CopZ from Streptococcus is a small copper chaperone, a protein that carries copper ions within the cell. The site considered here combines a helical surface bearing histidines and asparagines with a largely acidic stretch that runs from a helix through a loop into a strand. The binder is an antibody Fv. Every structure and every effect on binding described here is predicted by computation, and none has been measured.

Target sequence: MKQTLKLKNLSCQNCVKHVTNHLLDLDGVEEVKIQLEEQLAEVATSVAYDLERYQEVLEDTIYEVEELV

Starting Fv: VH: EVQLVQSGAEVKKPGESLKISCKGSGYVFTNYYIGWVRQMPGKGLEWMGLIDADNGGTEYSPSFQGQVTISADKSITTAYLQWSSLKASDTAMYYCARTTKSYSRIMSSWGQGTLVTVSS VL: DIVMTQTPLSSPVTLGQPASISCRSSQSLLDSRDDYLVSWLQQRPGQPPRLLIYEAEYRAKGVPDRFSGSGAGTDFTLKISRVEAEDVGVYYCMQNFQLPFTFGGGTKVEIK

This is the structural model for those sequences.
Amino acid sequence: MKQTLKLKNLSCQNCVKHVTNHLLDLDGVEEVKIQLEEQLAEVATSVAYDLERYQEVLEDTIYEVEELV
Amino acid sequence: EVQLVQSGAEVKKPGESLKISCKGSGYVFTNYYIGWVRQMPGKGLEWMGLIDADNGGTEYSPSFQGQVTISADKSITTAYLQWSSLKASDTAMYYCARTTKSYSRIMSSWGQGTLVTVSS
Amino acid sequence: DIVMTQTPLSSPVTLGQPASISCRSSQSLLDSRDDYLVSWLQQRPGQPPRLLIYEAEYRAKGVPDRFSGSGAGTDFTLKISRVEAEDVGVYYCMQNFQLPFTFGGGTKVEIK
């Protein structure tokens, strides 16, 4: 299944790598595709997570998860 | 906001038992480890061990294995550090810290510390 | 256990001037995801430690941009571009690469 996250504060390709690594660390997440201009992450996962869980994954970073689209 | 609130300072004598607490709030307690760190007076930081707040699994630094017990009660979002028989050398500041279960395992939020003084 | 060797022990600095703190590990801290698992902590006088930098180079949320981390392999550096009065305290590196986690001995930053 795929979940789409609306993100905030992504500014460069290193940010993309950083967010990707942390999202891929969640159990069941198989692929992450980030559209930097749109501030969107498309998450291919066998486990559906709620908004709160995705926010926790990035809690210590400057990046924020605004919503599940 | 994420908060870790530790129990108050303790003054004890050698041979006494002690259990100090660390209550987490503002996050899902079972999604994280709770780690414990010792800071002896005027000294640096020493990692003591951690507990999985969900299943109760523990890991200890070899220096602290068998010296302390780490436990948690997820129904009240609280972790504990306890001694069965305190020594004068246990005099220190003790911190709990929320440790991420991610590959980076960072200690992102810290309690205020509990000063334990053990003297005769 | 991984040994973290931190230098200098003390760094007296004039307000507004840079400070640089080094940390060396006894082995590589490179994770399979190409991240170095090193954190930098700040401990202000009388306060608990506070996370500044994680994975060698990323600032934690709410940390001012005058703090930066760098390094690779076994050599890591924390820099403060312009030291402010509130930066007084002891700074620790730590490795999050393998258990038991270990800390450097600390560097005291103070205003001269």
């Amino acid at each position: 299944m795929k979940q789409t996250l609306k993100l905030k504060n992504l500014s460069c390709q290193n940010c993309v790598k950083h967010v990707t690594n942390h999202l891929l660390d969640l159990d069941g997440v198989e692929e992450v595709k980030i559209q930097l201009e749109e501030q969107l992450a498309e998450v291919a996962t066998s486990v559906a997570y709620d908004l709160e869980r995705y926010q926790e994954v990035l809690e210590d970073t400057i990046y924020e998860v605004e919503e599940l689209v | 906001e994420v908060q870790l609130v530790q129990s108050g300072a303790e003054v004890k004598k050698p041979g006494e038992s002690l259990k100090i607490s660390c209550k987490g709030s503002g996050y899902v307690f079972t999604n994280y480890y709770i780690g414990w760190v010792r800071q002896m007076p005027g000294k640096g930081l020493e990692w003591m061990g951690l507990i999985d707040a969900d299943n109760g699994g523990t890991e200890y630094s070899p220096s602290f294995q068998g010296q302390v017990t780490i436990s948690a009660d997820k129904s009240i979002t609280t972790a504990y550090l306890q001694w069965s028989s305190l020594k004068a050398s246990d005099t220190a500041m003790y911190y709990c810290a929320r440790t991420t279960k991610s590959y980076s395992r960072i200690m992102s939020s810290w309690g205020q510390g509990t000063l334990v003084t053990v003297s005769s | 256990d991984i040994v973290m060797t931190q230098t200098p022990l003390s760094s007296p600095v004039t307000l507004g001037q840079p400070a640089s703190i080094s940390c060396r590990s006894s082995q590589s801290l490179l994770d399979s995801r190409d991240d170095y698992l090193v954190s930098w902590l700040q401990q202000r006088p009388g306060q608990p430690p506070r996370l500044l930098i994680y994975e060698a180079e990323y600032r934690a949320k709410g940390v001012p941009d005058r703090f930066s981390g760098s390094g690779a392999g076994t050599d890591f550096t924390l820099k403060i571009s312009r030291v402010e009065a509130e930066d007084v305290g002891v700074y620790y590196c730590m490795q999050n690469f393998q258990l038991p986690f270990t800390f450097g001995g600390g560097t005291k930053v103070e205003i001269k």

Numbering is sequential along each chain and follows no antibody scheme. Binder residues are marked VH or VL, and unmarked residues belong to the target. At the start, VL and the tip of CDR-H3 face target N14, K17, H18, N21, H22 and D25, while CDR-H1, the base of CDR-H3 and the end of CDR-L2 meet R53, E56, E59 and D60. Each variant is compared with the parent, the best design so far.

The first variant combines VH Y103R with VL F97L. In CDR-H3, the tyrosine lies against target N21, H22 and D25 and hydrogen-bonds to D25 through its backbone, while the CDR-L3 phenylalanine has no regular contact. Predicted binding is about the same, and the parent stays. The arginine forms a salt bridge with D25, which may compensate for the lost ring packing.

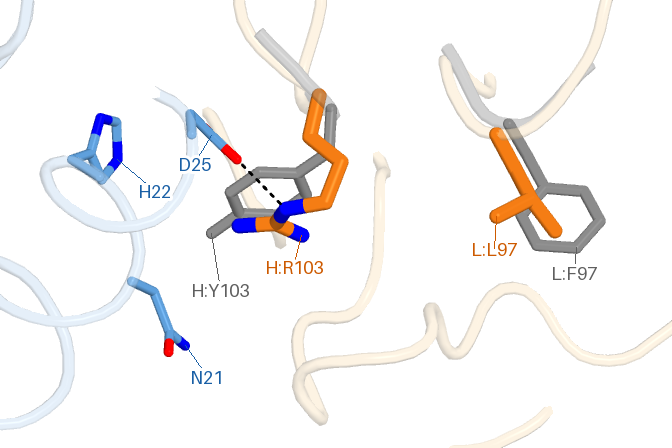
VH Y103R and VL F97L with target N21, H22 and D25; old side chains are gray, new ones orange and target residues blue. Dashes in these pictures mark polar contacts in a single prediction; a bond that most other predictions lack is treated as absent in the text.

VH Y32T replaces a CDR-H1 tyrosine that hydrogen-bonds to E59, and VH S102G trims a CDR-H3 serine that grazes H22 and D25. The variant is predicted to bind much like the parent and is not kept. The threonine makes no lasting contact, which suggests that the bond to E59 contributes little.

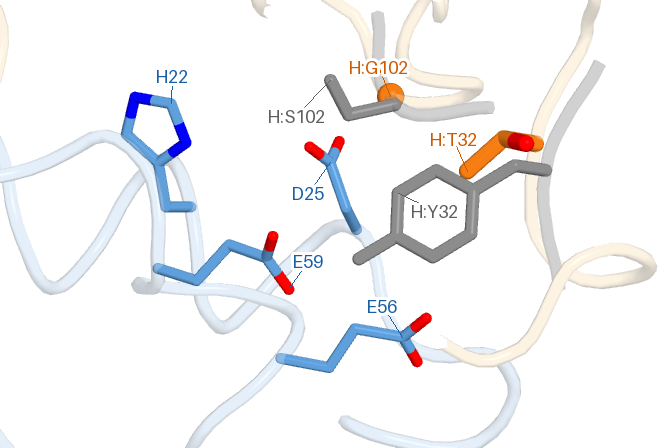
VH Y32T and VH S102G with target H22, D25, E56 and E59.

VH G56S alters a CDR-H2 position with no consistent contact, and VH Y103G removes the ring that rests on N21, H22 and D25. This pair is predicted to bind worse. No reliable model of the complex emerges, so its contacts are unknown. Loss of the ring and a more flexible CDR-H3 are plausible causes, although the serine may share the blame.

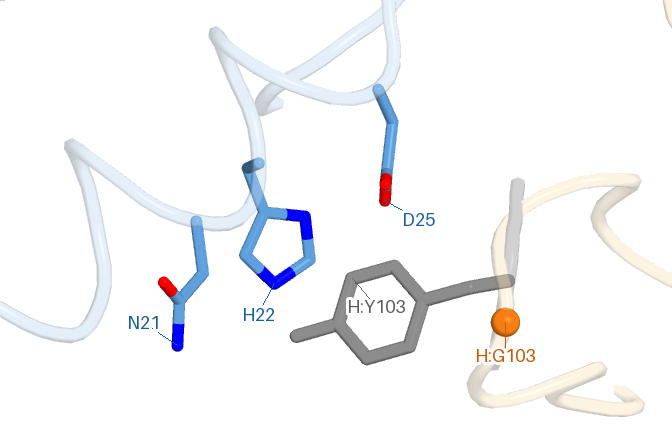
VH Y103G beside target N21, H22 and D25.

VH Y103R exchanges the same ring again, now together with VL K61S in CDR-L2, where the lysine shares a backbone-to-backbone hydrogen bond with D60. Predicted binding is worse, and the pose is uncertain. Because the arginine is tolerated in the first variant, suspicion falls on the loss of the lysine, whose charge suits this acidic loop.

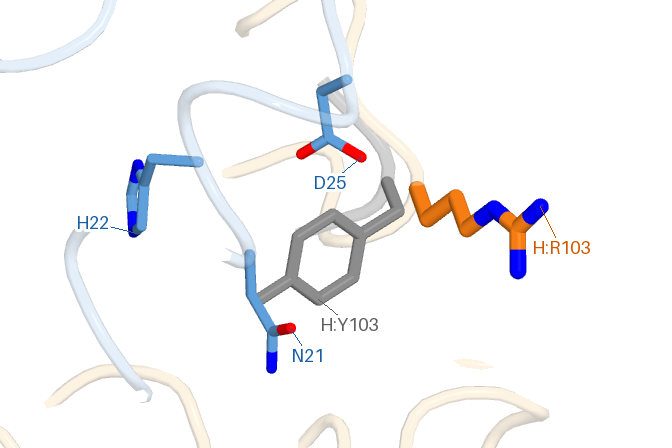
VH Y103R with target N21, H22 and D25.

VH S102G and VH S104T change the serines flanking VH Y103. Both brush H22, and the first also brushes D25. Predicted binding hardly moves, and the parent is retained. The threonine rests against H22 and hydrogen-bonds to D25, but VH Y103 loses its own packing on H22, so the gains and losses may cancel.

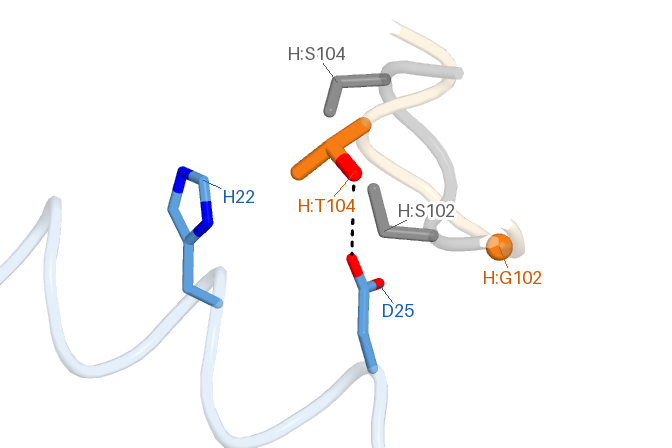
VH S102G and VH S104T near target H22 and D25.

Further along CDR-H3, VH I106K replaces an isoleucine with no stable contact, and VH S108K a serine that just reaches D60. The variant is predicted to bind worse and cannot be placed on the target with confidence. Acidic target residues are close by, but lysines may be too long here, or may unsettle the loop next to VH R98.

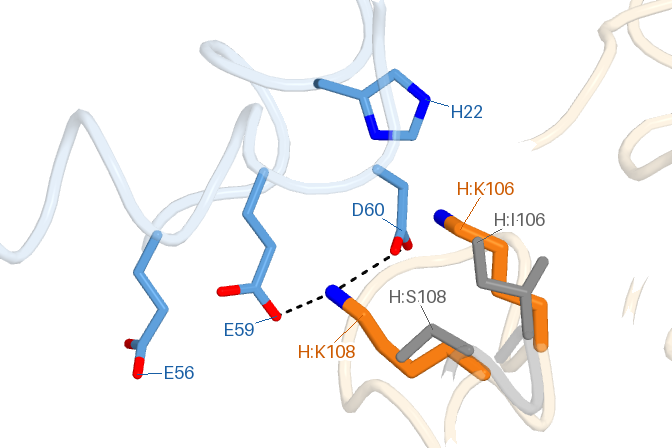
VH I106K and VH S108K with target H22, E56, E59 and D60.

VL Y58H and VL K61S both fall in CDR-L2. The tyrosine hydrogen-bonds to N14 and leans on H18, and the lysine's backbone pairs with that of D60. The prediction is for worse binding, with no dependable pose. VL K61S has now appeared in two weaker variants, which hints that the lysine matters, though neither isolates it.

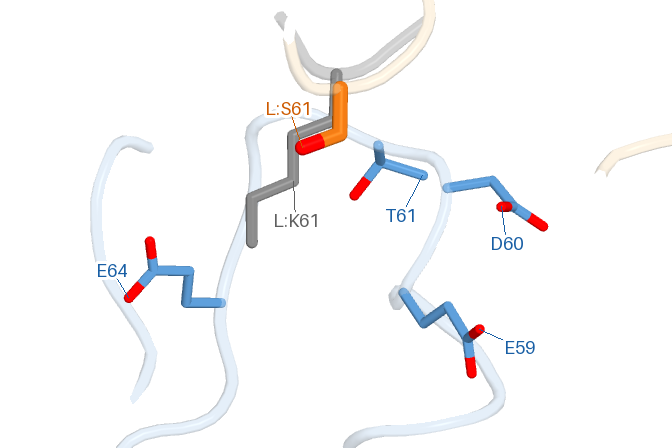
VL K61S beside target E59, D60, T61 and E64.

VH Y103R is next paired with VL R33G in CDR-L1. Both original residues contact N21 and D25, the VL arginine holding D25 in a salt bridge. This variant is predicted to bind worse, and its placement is unresolved. A reasonable inference is that an arginine at VH position 103 cannot make up for losing both original side chains.

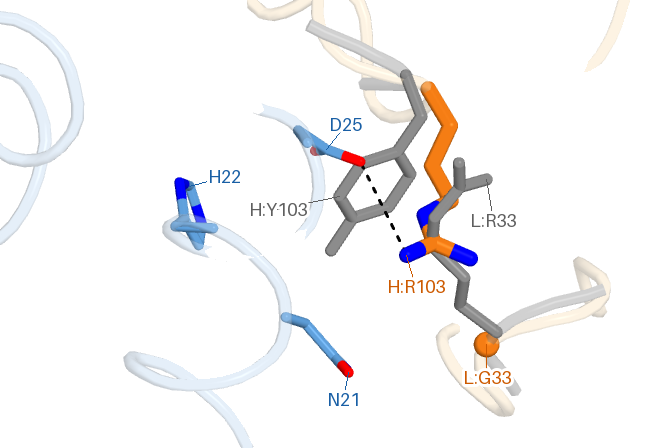
VH Y103R and VL R33G with target N21, H22 and D25.

VH Y32R and VL Y58G remove two tyrosines, the first bonded to E59 and the second in contact with N14 and H18. Predicted binding is essentially unchanged, and neither substitution is kept. The arginine forms salt bridges with E59 and D60 and bonds to the backbone of E56. The glycine scarcely reaches H18, but VL E57 takes up a hydrogen bond to N14. These new polar contacts may offset the packing lost at H18.

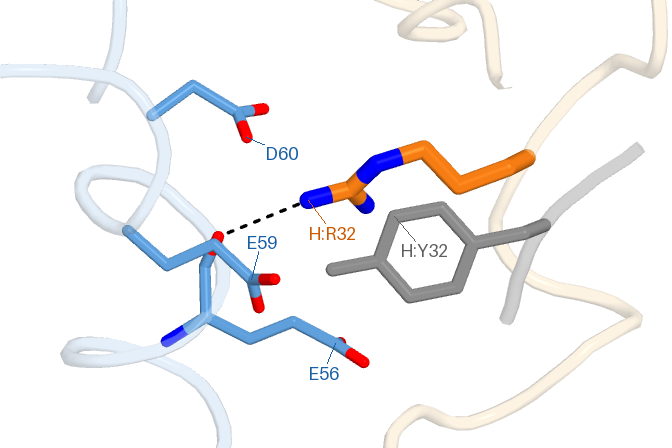
VH Y32R with target E56, E59 and D60.

VH N31H and VH Y32F change neighbours in CDR-H1. The asparagine sits against R53 and hydrogen-bonds to E56, and the tyrosine bonds to E59. The variant is predicted to bind far better and becomes the parent. The histidine both packs against and hydrogen-bonds to R53 and E56, while the phenylalanine settles onto E56. VH V28 lets go of E56, and VL E57 gains a bond to N14. The two rings probably cover the carbon stems of the charged target side chains while leaving their ends free for polar partners, but the credit cannot be divided between them.

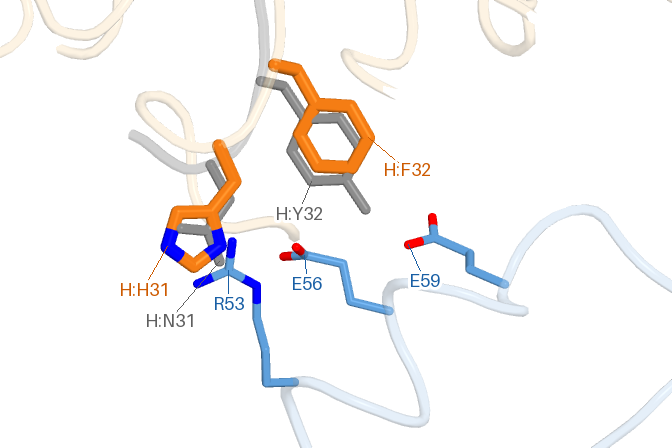
VH N31H and VH Y32F with target R53, E56 and E59.

On this parent, VH F32G removes the ring lying on E56, and VH Y103F takes the hydroxyl from the ring over N21, H22 and D25. Predicted binding is worse. VH F103 keeps the tyrosine's contacts, whereas the glycine no longer engages the target. The likelier cause is therefore at VH position 32, where a ring seems to count for more than it does in the starting design.

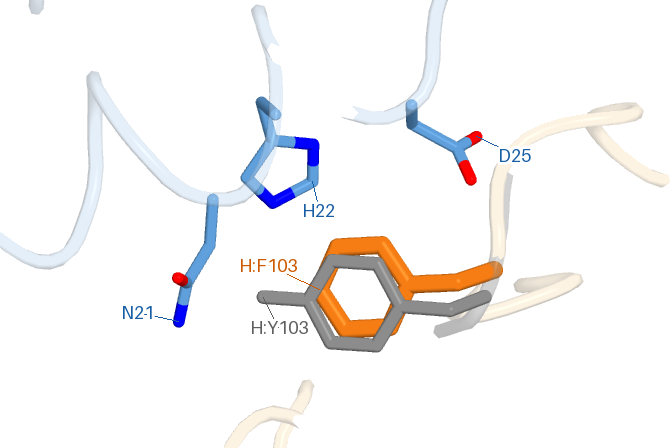
VH Y103F beside target N21, H22 and D25.

VH R98H replaces the CDR-H3 arginine that forms salt bridges with E59 and D60, and VL E55T the CDR-L2 glutamate that, in this parent, hydrogen-bonds to H18 and H22. The variant is predicted to bind far worse and yields no trustworthy pose. Both replacements are shorter and largely uncharged, so polar anchors on both halves of the site may be lost together.

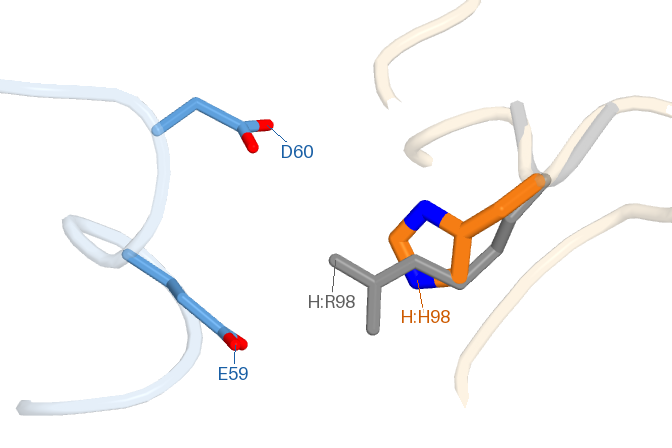
VH R98H with target E59 and D60.

VL E55N changes that same partner of H18 and H22, while VL K61N changes the residue whose backbone bonds to D60. Binding is predicted to be far worse. VL N61 preserves the backbone bond and rests on D60, but VL N55 holds neither histidine, and VH Y103 slips off H22. The glutamate's reach and charge seem important, although losing the lysine may also contribute.

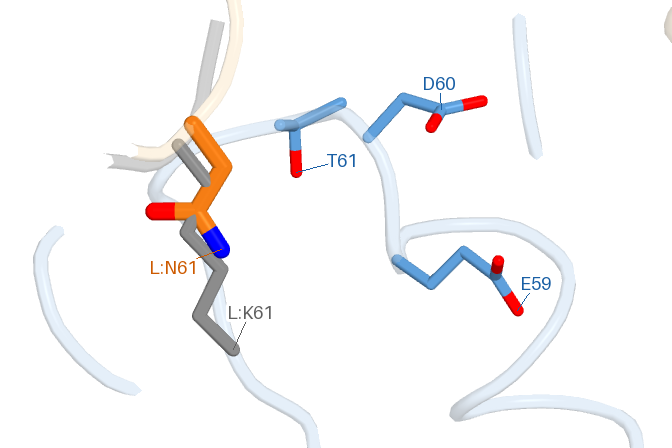
VL K61N beside target E59, D60 and T61.

VH S104N replaces a serine in light contact with H22, and VL K61H again replaces the lysine paired with D60. This variant is predicted to bind far worse. Both new residues make the same contacts as the old, so these do not explain the drop. Elsewhere, hydrogen bonds from VH H31 to R53, VL E55 to H22 and VL E57 to N14 disappear, perhaps reflecting a shift of the whole Fv.

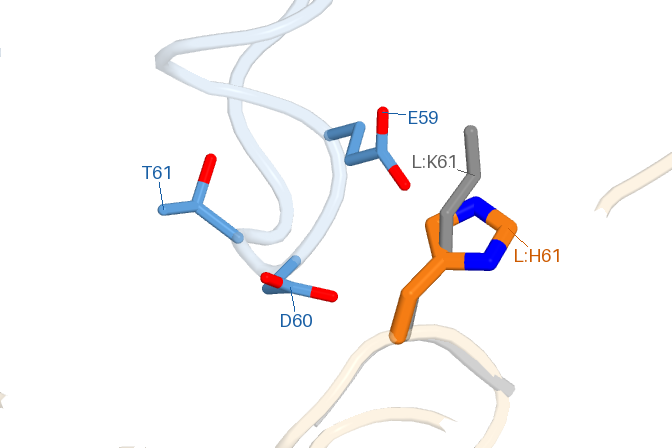
VL K61H beside target E59, D60 and T61.

VL D35T removes a CDR-L1 aspartate that forms a salt bridge with K17 and a hydrogen bond with N21, and VL A60V enlarges a CDR-L2 alanine that skims D60. The pair is predicted to bind far better and is carried forward as the new parent. Neither new side chain does more than graze the target. Instead, VL D34 takes over the salt bridge to K17, VH Y103 gains a hydrogen bond to H22, and VH I106 meets D60. The benefit is probably indirect, through better seating of the loops, and either substitution could be responsible.

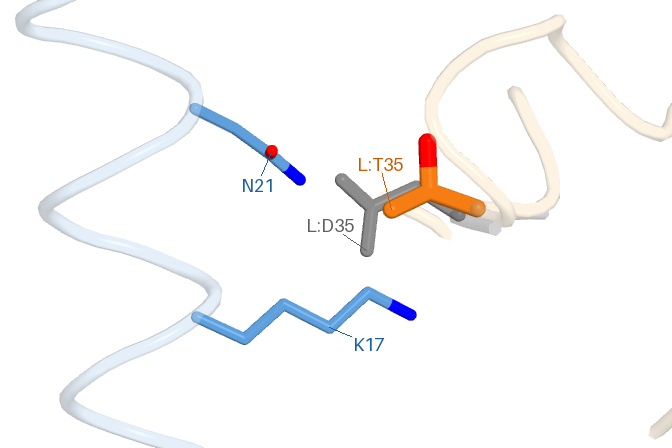
VL D35T with target K17 and N21.

VH Y103V replaces the ring that covers N21, H22 and D25, and VL Y54N a framework tyrosine lying against H18. The result is worse predicted binding. The valine only brushes D25, and the asparagine is at the edge of contact with H18 and D60. Both appear too short to cover the helix as the rings do.

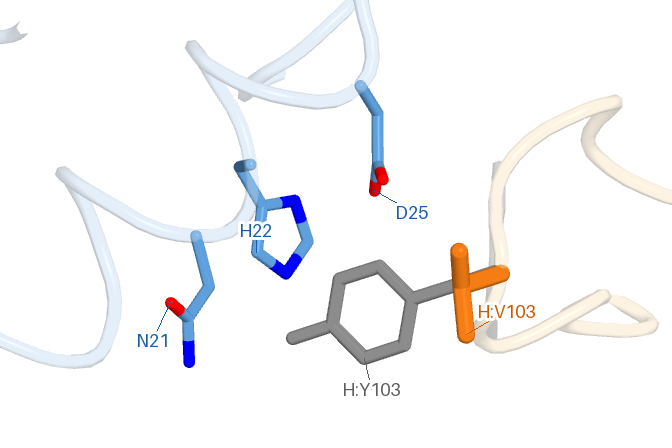
VH Y103V with target N21, H22 and D25.

VL R33K exchanges the arginine that pairs with D25 and bonds through its backbone to N21. It comes with VL R59G, at a CDR-L2 position in marginal contact with D60 and I62. Predicted binding stays level, and the parent is retained. The lysine keeps the backbone bond and lies along N21 and D25 without the salt bridge, suggesting that either long, basic side chain can serve.

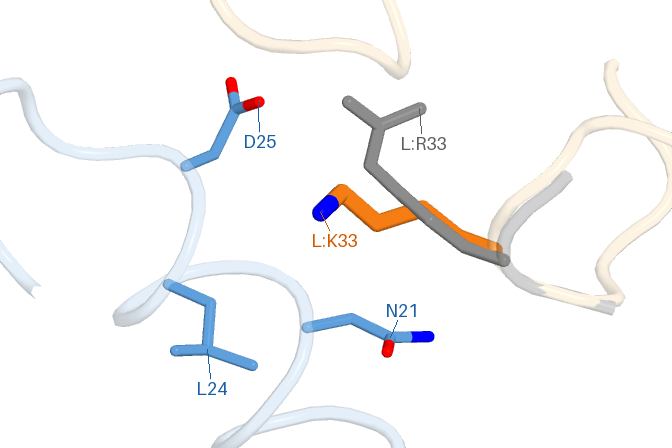
VL R33K with target N21, L24 and D25.

VH F32L replaces the ring on E56, and VH S102R lengthens the serine that grazes H22 and D25. The variant is predicted to bind far worse. The leucine makes no persistent contact, the arginine forms no salt bridge with D25, and VH Y103 loses both its packing and its hydrogen bond at H22. Uncovering E56 and disturbing the tip of CDR-H3 may each play a part.

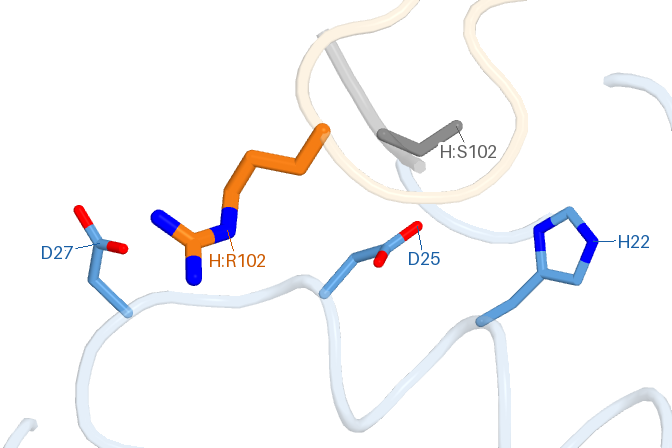
VH S102R near target H22, D25 and D27.

The best design overall carries VH N31H, VH Y32F, VL D35T and VL A60V. It is predicted to bind far better than the starting Fv, and its interface is modelled with confidence.

Final sequence: VH: EVQLVQSGAEVKKPGESLKISCKGSGYVFTHFYIGWVRQMPGKGLEWMGLIDADNGGTEYSPSFQGQVTISADKSITTAYLQWSSLKASDTAMYYCARTTKSYSRIMSSWGQGTLVTVSS VL: DIVMTQTPLSSPVTLGQPASISCRSSQSLLDSRDTYLVSWLQQRPGQPPRLLIYEAEYRVKGVPDRFSGSGAGTDFTLKISRVEAEDVGVYYCMQNFQLPFTFGGGTKVEIK

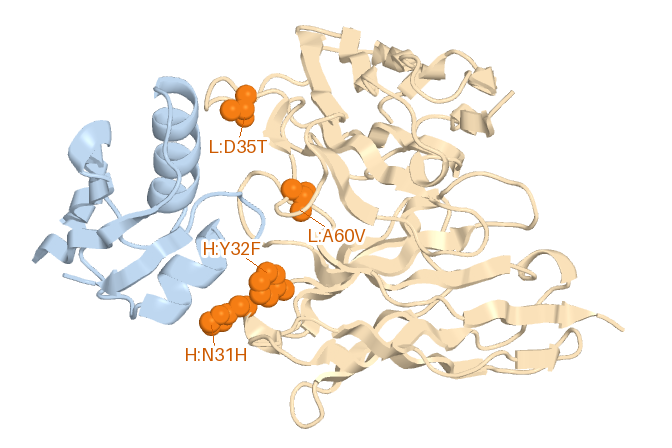
The final complex, with CopZ pale blue, the Fv pale orange and the side chains that differ from the start as orange spheres.

On the acidic side of the site, the predictions favor rings over target R53 and E56, supplied together by VH H31 and VH F32. They also favor long, basic side chains at VH R98, which pairs with E59, and VL K61, which in the final model bonds to the backbone of D60, lies against T61 and forms a salt bridge with E64.

Along the histidine-bearing helix, they favor an aromatic residue at VH Y103 across N21, H22 and D25, a carboxylate at VL E55 for H22, and arginine or lysine at VL position 33 near D25. VL Y54 and VL Y58 cover H18, though loss of the latter can apparently be offset. The small, branched VL T35 and VL V60 are favored as a pair, with VL D34 meeting K17.

The predictions argue against shrinking VH F32 or VH Y103 to glycine or an aliphatic residue, removing the charges at VH R98, VL E55 or VL K61, and adding basic residues at VH positions 102, 106 and 108 merely because the target is acidic. Because every substitution is made alongside another, each preference at a single position remains an inference.